Our target is a protein N-acetyltransferase of the RimJ/RimL family from Flavobacterium: MNLILETERLILREMKLSDADALFEMDRNPNVHQYLWNKPITDTSEVNAYIDNVRKQYLDNRIGRFVVVLKETNELIGWAGLKYITEMVNNKINFYDIGYRLNEKFWGKGYASEASFAWIEYGFSKMNIKVIEAVAHKDNVASNIILQKIGLKMTDQFMEDDIPWNWYELNNPNT

We start from a minibinder of 65 residues: FSEMARRVFRRELPEVERKLESGEDRKYRVAISLTVDEDGNEWVRIEFRRKKTGQVWIVRILVPR

Backbone model:
């Protein structure tokens, strides 16, 4: 994608295979997956496959999740970004999802919201996206708070794979 | 700067100029420049500065070699 986003504290860049160890350390932690499909990664080959899939999305869709790097320490702290969704979710298809996942040791510091603000501004201002969507597990208090803090509004609730989800939307104010 | 850097800059400039001429920049001042990093990579840099707080966020686009 030839793109870097930069915030006060963060660098957002393309995910690379050299990131595998840091992403594995994050994704093996069960607490990181508590409100997802609860499937922690068990070996580095799964991380490499995930990275390759994300890098393919950069080519196919010209967008995808970036790694989040903390400027102060140069540590990879997780990933965040927009993803183009081509399958049906909650009766919606062909939409842009905002999401993030941070290593637990970096939670509660405003990093997820800081990265997400940058991606929202990029999506609206540079990509001219009309609507950004997101989903969060109904009981994931932190994710629901962050989605509201970054300006998304809950517009629906639904069940998928026996998981209760909240559906969030944000319309581009510049259109 | 290289020919490719000038091409990428010219691709991005009209959108920045449109934002400066319209009301779309009410929250932000927007600036565009060419830069070179310490490895000799050329970048198009678009800076968004929030008018009320001075807070900055940046888009950097790598110029292909």
């Amino acid at each position: 994608m030839n793109l870097i986003l930069e915030t006060e504290r963060l660098i957002l860049r393309e995910m690379k295979l050299s990131d595998a160890d840091a992403l594995f350390e994050m994704d093996r932690n069960p607490n990181v997956h508590q409100y997802l499909w609860n499937k922690p990664i068990t070996d580095t080959s799964e991380v490499n496959a995930y990275i390759d899939n994300v890098r393919k999305q950069y080519l196919d869709n010209r967008i995808g999740r970036f790694v989040v790097v903390l400027k102060e320490t140069n540590e990879l702290i997780g990933w965040a970004g927009l993803k183009y969704i081509t399958e049906m979710v909650n009766n919606k298809i062909n939409f842009y999802d905002i999401g993030y996942r941070l290593n637990e040791k970096f939670w509660g510091k405003g990093y997820a919201s800081e990265a997400s603000f940058a991606w929202i501004e990029y999506g609206f201002s540079k990509m001219n996206i009309k609507v950004i969507e997101a989903v969060a597990h109904k009981d994931n208090v932190a994710s629901n708070i962050i989605l509201q803090k970054i300006g998304l509004k809950m517009t629906d609730q639904f069940m998928e794979d026996d998981i209760p989800w909240n559906w969030y939307e944000l319309n581009n104010p510049n259109t | 700067f290289s020919e490719m850097a000038r091409r990428v800059f010219r691709r991005e400039l009209p959108e920045v100029e449109r934002k400066l001429e319209s009301g779309e920049d009410r929250k932000y001042r927007v600036a565009i420049s060419l830069t070179v990093d310490e490895d000799g990579n050329e970048w198009v840099r678009i800076e968004f500065r929030r008018k009320k707080t001075g807070q900055v966020w940046i888009v950097r686009i790598l110029v292909p070699r």

The site has two parts. One is the target's N-terminal stretch, where N2, I4 and E6 form backbone hydrogen bonds with the binder's third strand. Beside it lies a target helix carrying F117, A118, E121, Y122, S125 and K126, with the loop residues N128 and N174 nearby. All structures and effects on binding here are computed, and none has been tested experimentally. We compare each binder mutant with the incumbent, the best design so far.

We begin with E12W/E15H, in the binder's first helix, where both glutamates form salt bridges with target K126. Predicted binding is much weaker, and the mutant cannot be placed reliably on the target. Losing both negative charges beside the lysine is a plausible cause, though the bulk of tryptophan may also matter.

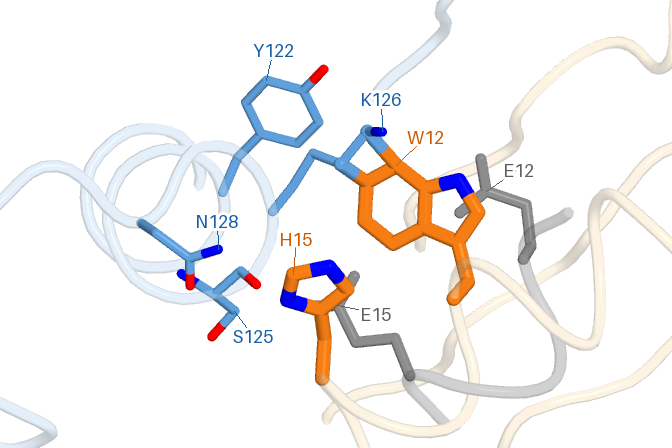
E12W/E15H near target Y122, S125, K126 and N128, with old side chains in gray, new ones in orange and target residues in blue. Here and below, any dashes link polar atoms that lie close in one sampled model; the text counts only contacts that most of the models share.

R60M/L62E takes us to the third strand. Binder R60 pairs its backbone with target I4, rests against that residue and forms a salt bridge with E6, while binder L62 pairs with and lies against target N2. The result is much weaker predicted binding, with no dependable pose. Removing a positive charge and adding a negative one probably suits the neighborhood of target E6 poorly.

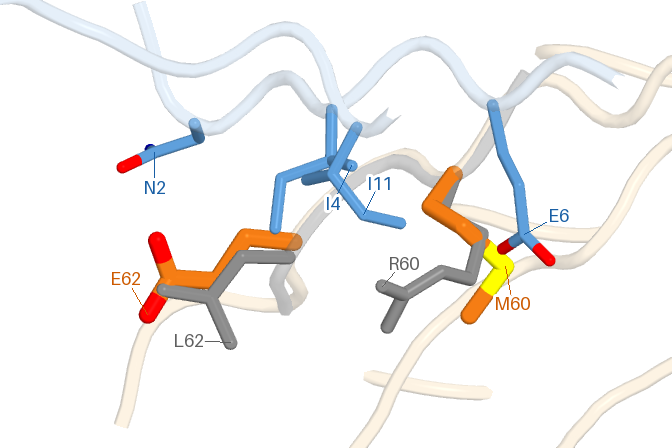
R60M/L62E superimposed on the earlier design's pose, with target N2, I4, E6 and I11.

In E15L/K19R, we replace one of the glutamates paired with target K126 and a lysine that only grazes target S125. Predicted binding is about the same, so we keep the starting design. L15 lies against K126, while R19 forms a salt bridge with target E121 and a hydrogen bond to S125. Either these contacts offset the lost bridge, or that bridge contributes little.

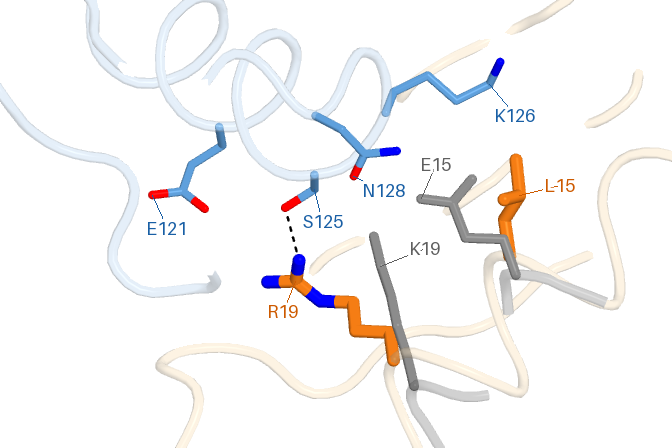
E15L/K19R beside target E121, S125, K126 and N128.

Now consider Q55R/W57M, on the third strand. Q55 has no lasting contact with the target, and W57 sits against target E121 and Y122. Predicted binding is stronger, and this mutant becomes the incumbent. R55 reaches target F117, and M57 touches A118 as well as E121 and Y122. Around E121, binder Y28 gains a hydrogen bond and binder K27 loses its salt bridge. Two long, flexible side chains may follow the helix surface better, but we cannot divide the credit.

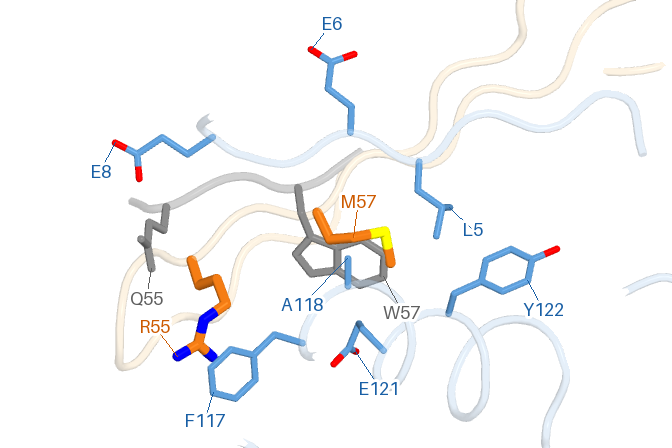
Q55R/W57M among target residues including L5, F117, A118, E121 and Y122.

I58E/L62K changes two residues that both pair with the target backbone and pack against their partners, I58 with target E6 and L62 with target N2. Here predicted binding is far weaker, and the binder's position becomes uncertain. A glutamate at 58 could repel E6, and both substitutions put charge where the strand had nonpolar packing.

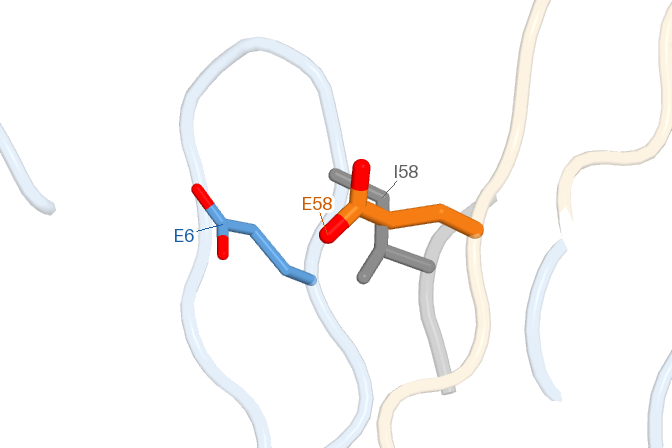
I58E next to target E6.

With E24F/R55A, we alter a loop glutamate that brushes target N174 and the arginine resting on target F117. Predicted binding is essentially unchanged, and the incumbent stays. F24 finds target S125, while A55 no longer holds any contact. A gain in the loop may be cancelling a loss on the strand.

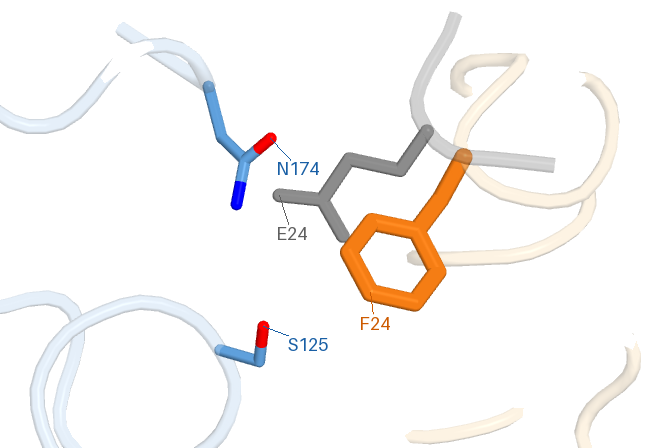
E24F with target S125 and N174.

E12M/R50K involves two salt bridges, from binder E12 to target K126 and from binder R50, on the second strand, to target E121. This pair gives weaker predicted binding. M12 only skims K126, K50 has no stable partner, and binder M57 loses target Y122. Either missing bridge could be responsible. Notice that lysine keeps the charge without keeping the contact, perhaps because it lacks arginine's reach.

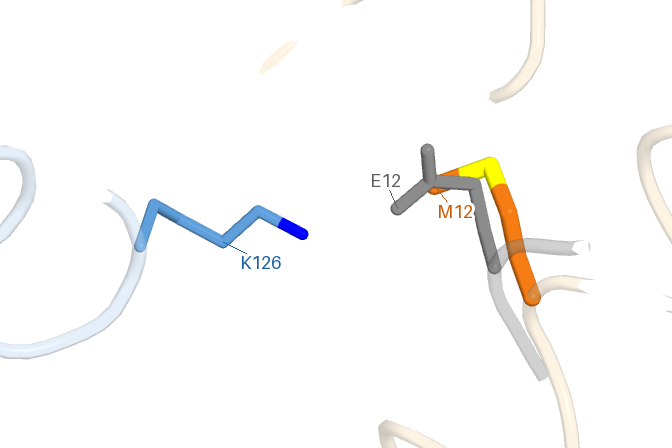
E12M beside target K126.

Next is D25W/V56N. D25, in the loop, makes no consistent target contact, and V56, on the third strand, lightly touches target E6, T7 and E8. Predicted binding is much stronger, and we carry both substitutions forward. W25 settles against target S125, while N56 remains as peripheral as the valine. Elsewhere, binder K19 gains a hydrogen bond to target N128, binder F48 meets K126, and binder R55 forms a salt bridge with E121. The tryptophan may help seat the binder along the helix, although no mutant tests it alone.

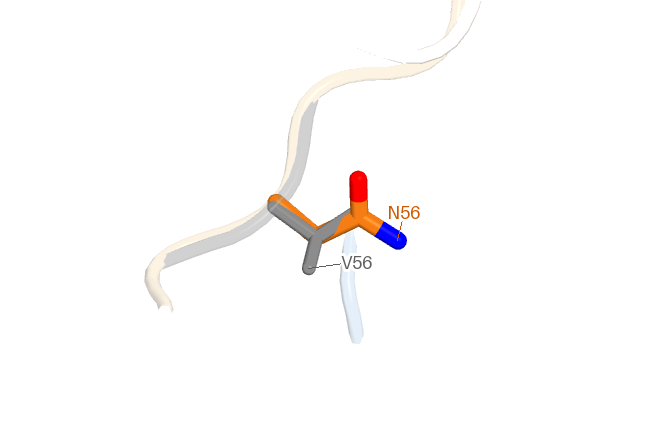
V56N on the binder, with no target residue near enough to be drawn.

In Y28R/W43Y, the first-strand tyrosine being replaced lies against target E121 and hydrogen bonds to it and to S125, while the second-strand tryptophan rests on target I4. We get stronger predicted binding and a new incumbent. R28 keeps the packing on E121, forms a salt bridge with it and hydrogen bonds to target N174, whereas Y43 makes no regular contact. Binder K19 adds a bond to the S125 backbone, binder F48 shifts from K126 to E121 and S125, and binder R55 gives up its bridge. Arginine's charge and reach seem well matched to this acidic spot.

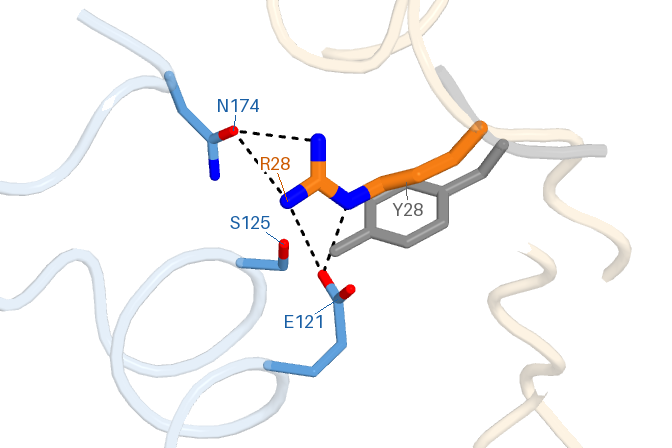
Y28R with target E121, S125 and N174.

E24Q/N56V changes the loop glutamate, which now packs against target N174, and reverts the asparagine that grazes target E6, T7 and E8. Predicted binding hardly moves, so neither substitution is kept. Q24 only brushes N174, V56 stays at the margin, and binder M57 loses a contact with target L5. This apparent indifference at 56 points to W25 as the likelier source of the earlier gain.

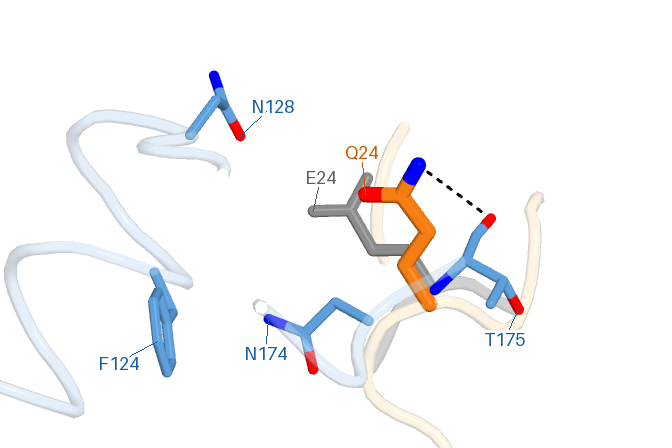
E24Q near target F124, N128, N174 and T175.

E24Q/R26S again replaces the glutamate on target N174, this time with a change to a loop arginine that has no steady partner on the target. Predicted binding is much weaker. Q24 skims N174 and S26 holds no contact. Binder W25 moves from target S125 to E121, and binder K19 loses both hydrogen bonds, though binder E15 gains a bridge to K126. Since E24Q is tolerated in the previous mutant, suspicion falls on R26S, which may alter how the loop sits.

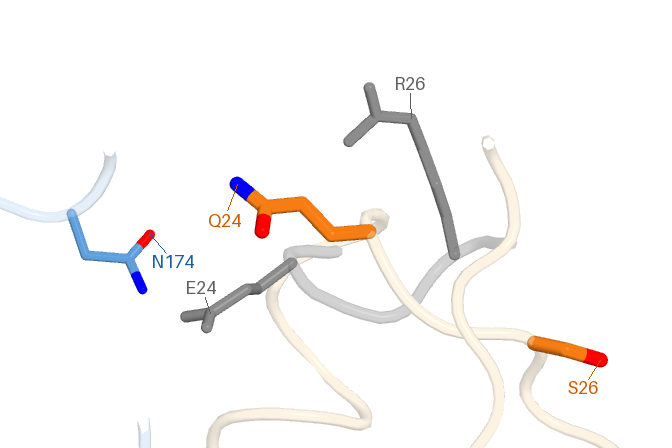
E24Q/R26S near target N174, with the earlier binder superimposed on the new pose.

M4R/Y43W changes two binder residues without persistent target contacts, one in the first helix and one in the second strand. The mutant shows far weaker predicted binding. R4 finds no partner and W43 regains target I4, but three binder contacts go: K19 with N128, R28 with N174 and M57 with L5. The local contacts do not explain this, and an indirect effect on the binder's fold or seating is only a guess.

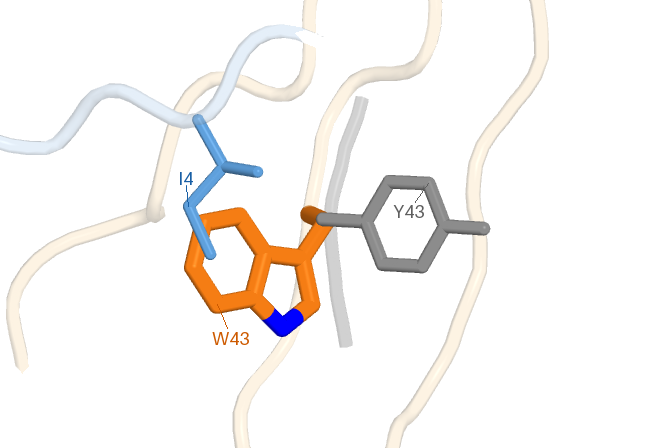
Y43W beside target I4.

Both residues changed in E24Q/R28Y touch target N174, and R28 also has its packing and salt bridge with target E121. Predicted binding comes out weaker. Q24 grazes target N128 and N174, and Y28 keeps only the packing on E121. Binder R55 regains its bridge to E121, but binder K19, F48 and M57 each lose a contact. Given the earlier tolerance of E24Q, removing the arginine is the more likely cause.

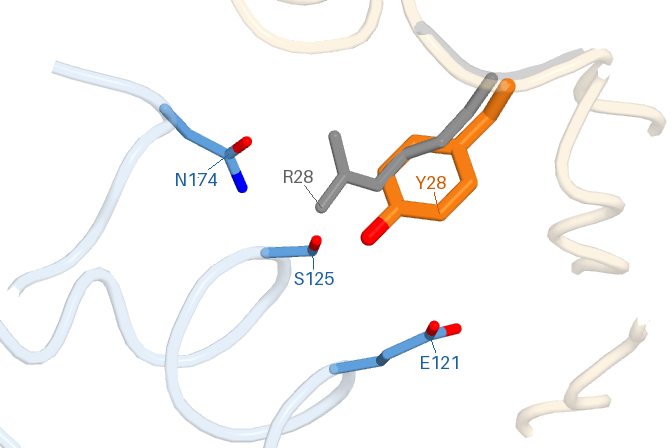
R28Y among target E121, S125 and N174.

We return to the paired strand with I58H/P64N. I58 bonds to the backbone of target E6 and packs against it, and P64, in the binder's tail, just reaches target N2. Predicted binding is much weaker, and no trustworthy pose emerges. This echoes I58E/L62K and suggests that a branched, nonpolar residue at 58 supports strand pairing, although each mutant carries a second substitution.

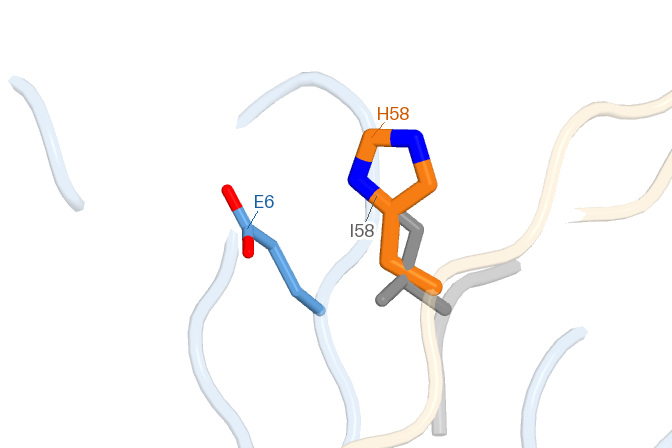
I58H next to target E6.

E12A/V59A shortens the glutamate paired with target K126 and the valine lying against target L5 and Y122. Predicted binding becomes far weaker, with the binder's placement unresolved. Alanine cannot form the salt bridge and would cover less of the hydrophobic patch, so both losses may contribute.

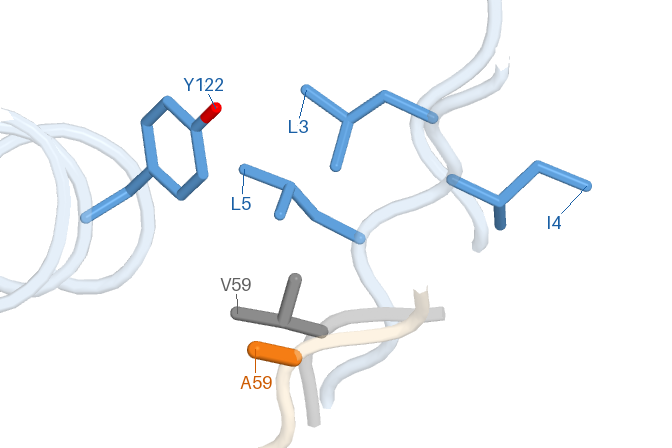
V59A superimposed on the earlier design's pose, with target L3, I4, L5 and Y122.

F48Y/R55Y puts tyrosines where binder F48 rests on target E121 and S125 and binder R55 rests on target F117. The outcome is much weaker predicted binding. Both tyrosines keep those same partners, so the contacts offer no explanation. A poorly accommodated hydroxyl at 48 is one possibility, especially as R55 could be replaced in E24F/R55A without a net cost.

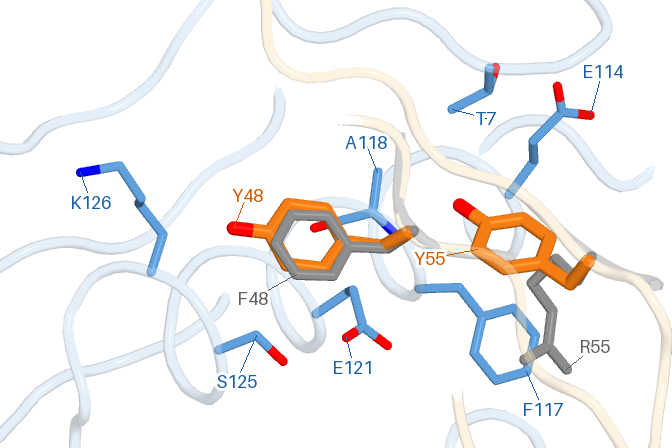
F48Y/R55Y with target residues including F117, A118, E121, S125 and K126.

R28Y/P64H replaces the arginine engaging target E121 and N174, along with the proline that brushes target N2. Predicted binding is weaker. Y28 packs against E121 and hydrogen bonds to it and to target S125, while H64 makes no lasting contact. Binder K19 loses the S125 backbone, and binder F48 loses E121 and S125. Both reversions to tyrosine thus point toward a preference for arginine at 28, probably for its charge pairing.

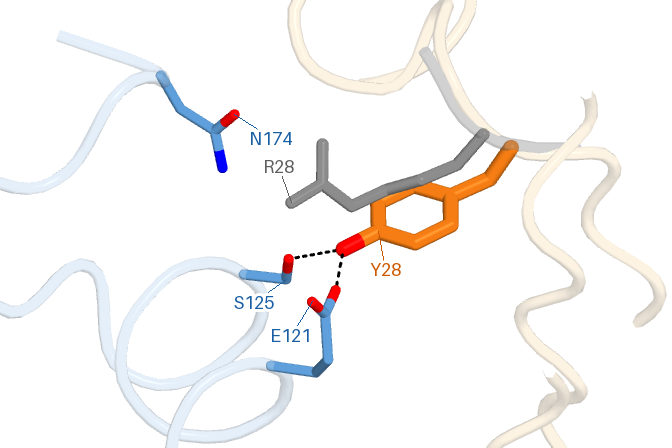
R28Y alongside target E121, S125 and N174.

E12S/V59I revisits the salt bridge to target K126 and the valine on target L5 and Y122. It leaves predicted binding weaker. S12 loses the bridge, I59 keeps both of the valine's partners and adds K126, and binder M57 slips off L5. The missing charge is a likely cause, since every mutant that replaces E12 fares worse, but crowding by isoleucine could also play a part.

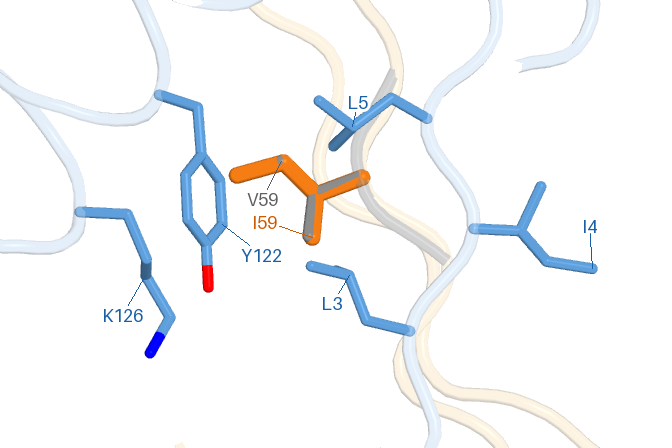
V59I with target L3, I4, L5, Y122 and K126.

The best design overall is therefore the incumbent carrying D25W/Y28R/W43Y/Q55R/V56N/W57M. Its modeled interface is confident, and its predicted binding is much stronger than that of the starting design. Here is its sequence: FSEMARRVFRRELPEVERKLESGEWRKRRVAISLTVDEDGNEYVRIEFRRKKTGRNMIVRILVPR

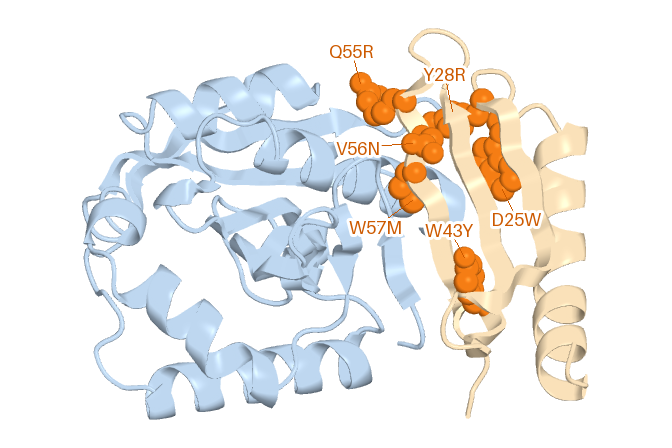
The whole final complex, with the target in pale blue, the binder in pale orange and side chains that differ from the start as orange spheres.

So what does this target want? The predictions favor a binder strand that pairs with target E6, I4 and N2 through positions 58, 60 and 62, with nonpolar side chains at 58 and 62 and an arginine at 60 to meet E6. Alongside these, they favor a valine at 59 on target L5 and Y122, a flexible methionine at 57 spanning the target's strand and helix, and, less certainly, an arginine at 55 on target F117.

Along the target helix, the predictions favor complementary charges: binder E12 for K126, and binder R28 and R50 for E121. Aromatic binder residues W25 and F48 cover target S125, while binder K19 hydrogen bonds to its backbone and to N128. Binder positions 15, 24 and 56 appear more forgiving.

The predictions argue against charged or polar replacements at 58 and 62, giving up the salt bridges at 12, 28, 50 or 60, shrinking 59, or placing tyrosines at 48 and 55 together. Because all substitutions come in pairs, each single-position preference remains an inference. Residues without steady target contacts, such as binder M4, R26 and Y43, also deserve care, since mutants that change them can have much weaker predicted binding.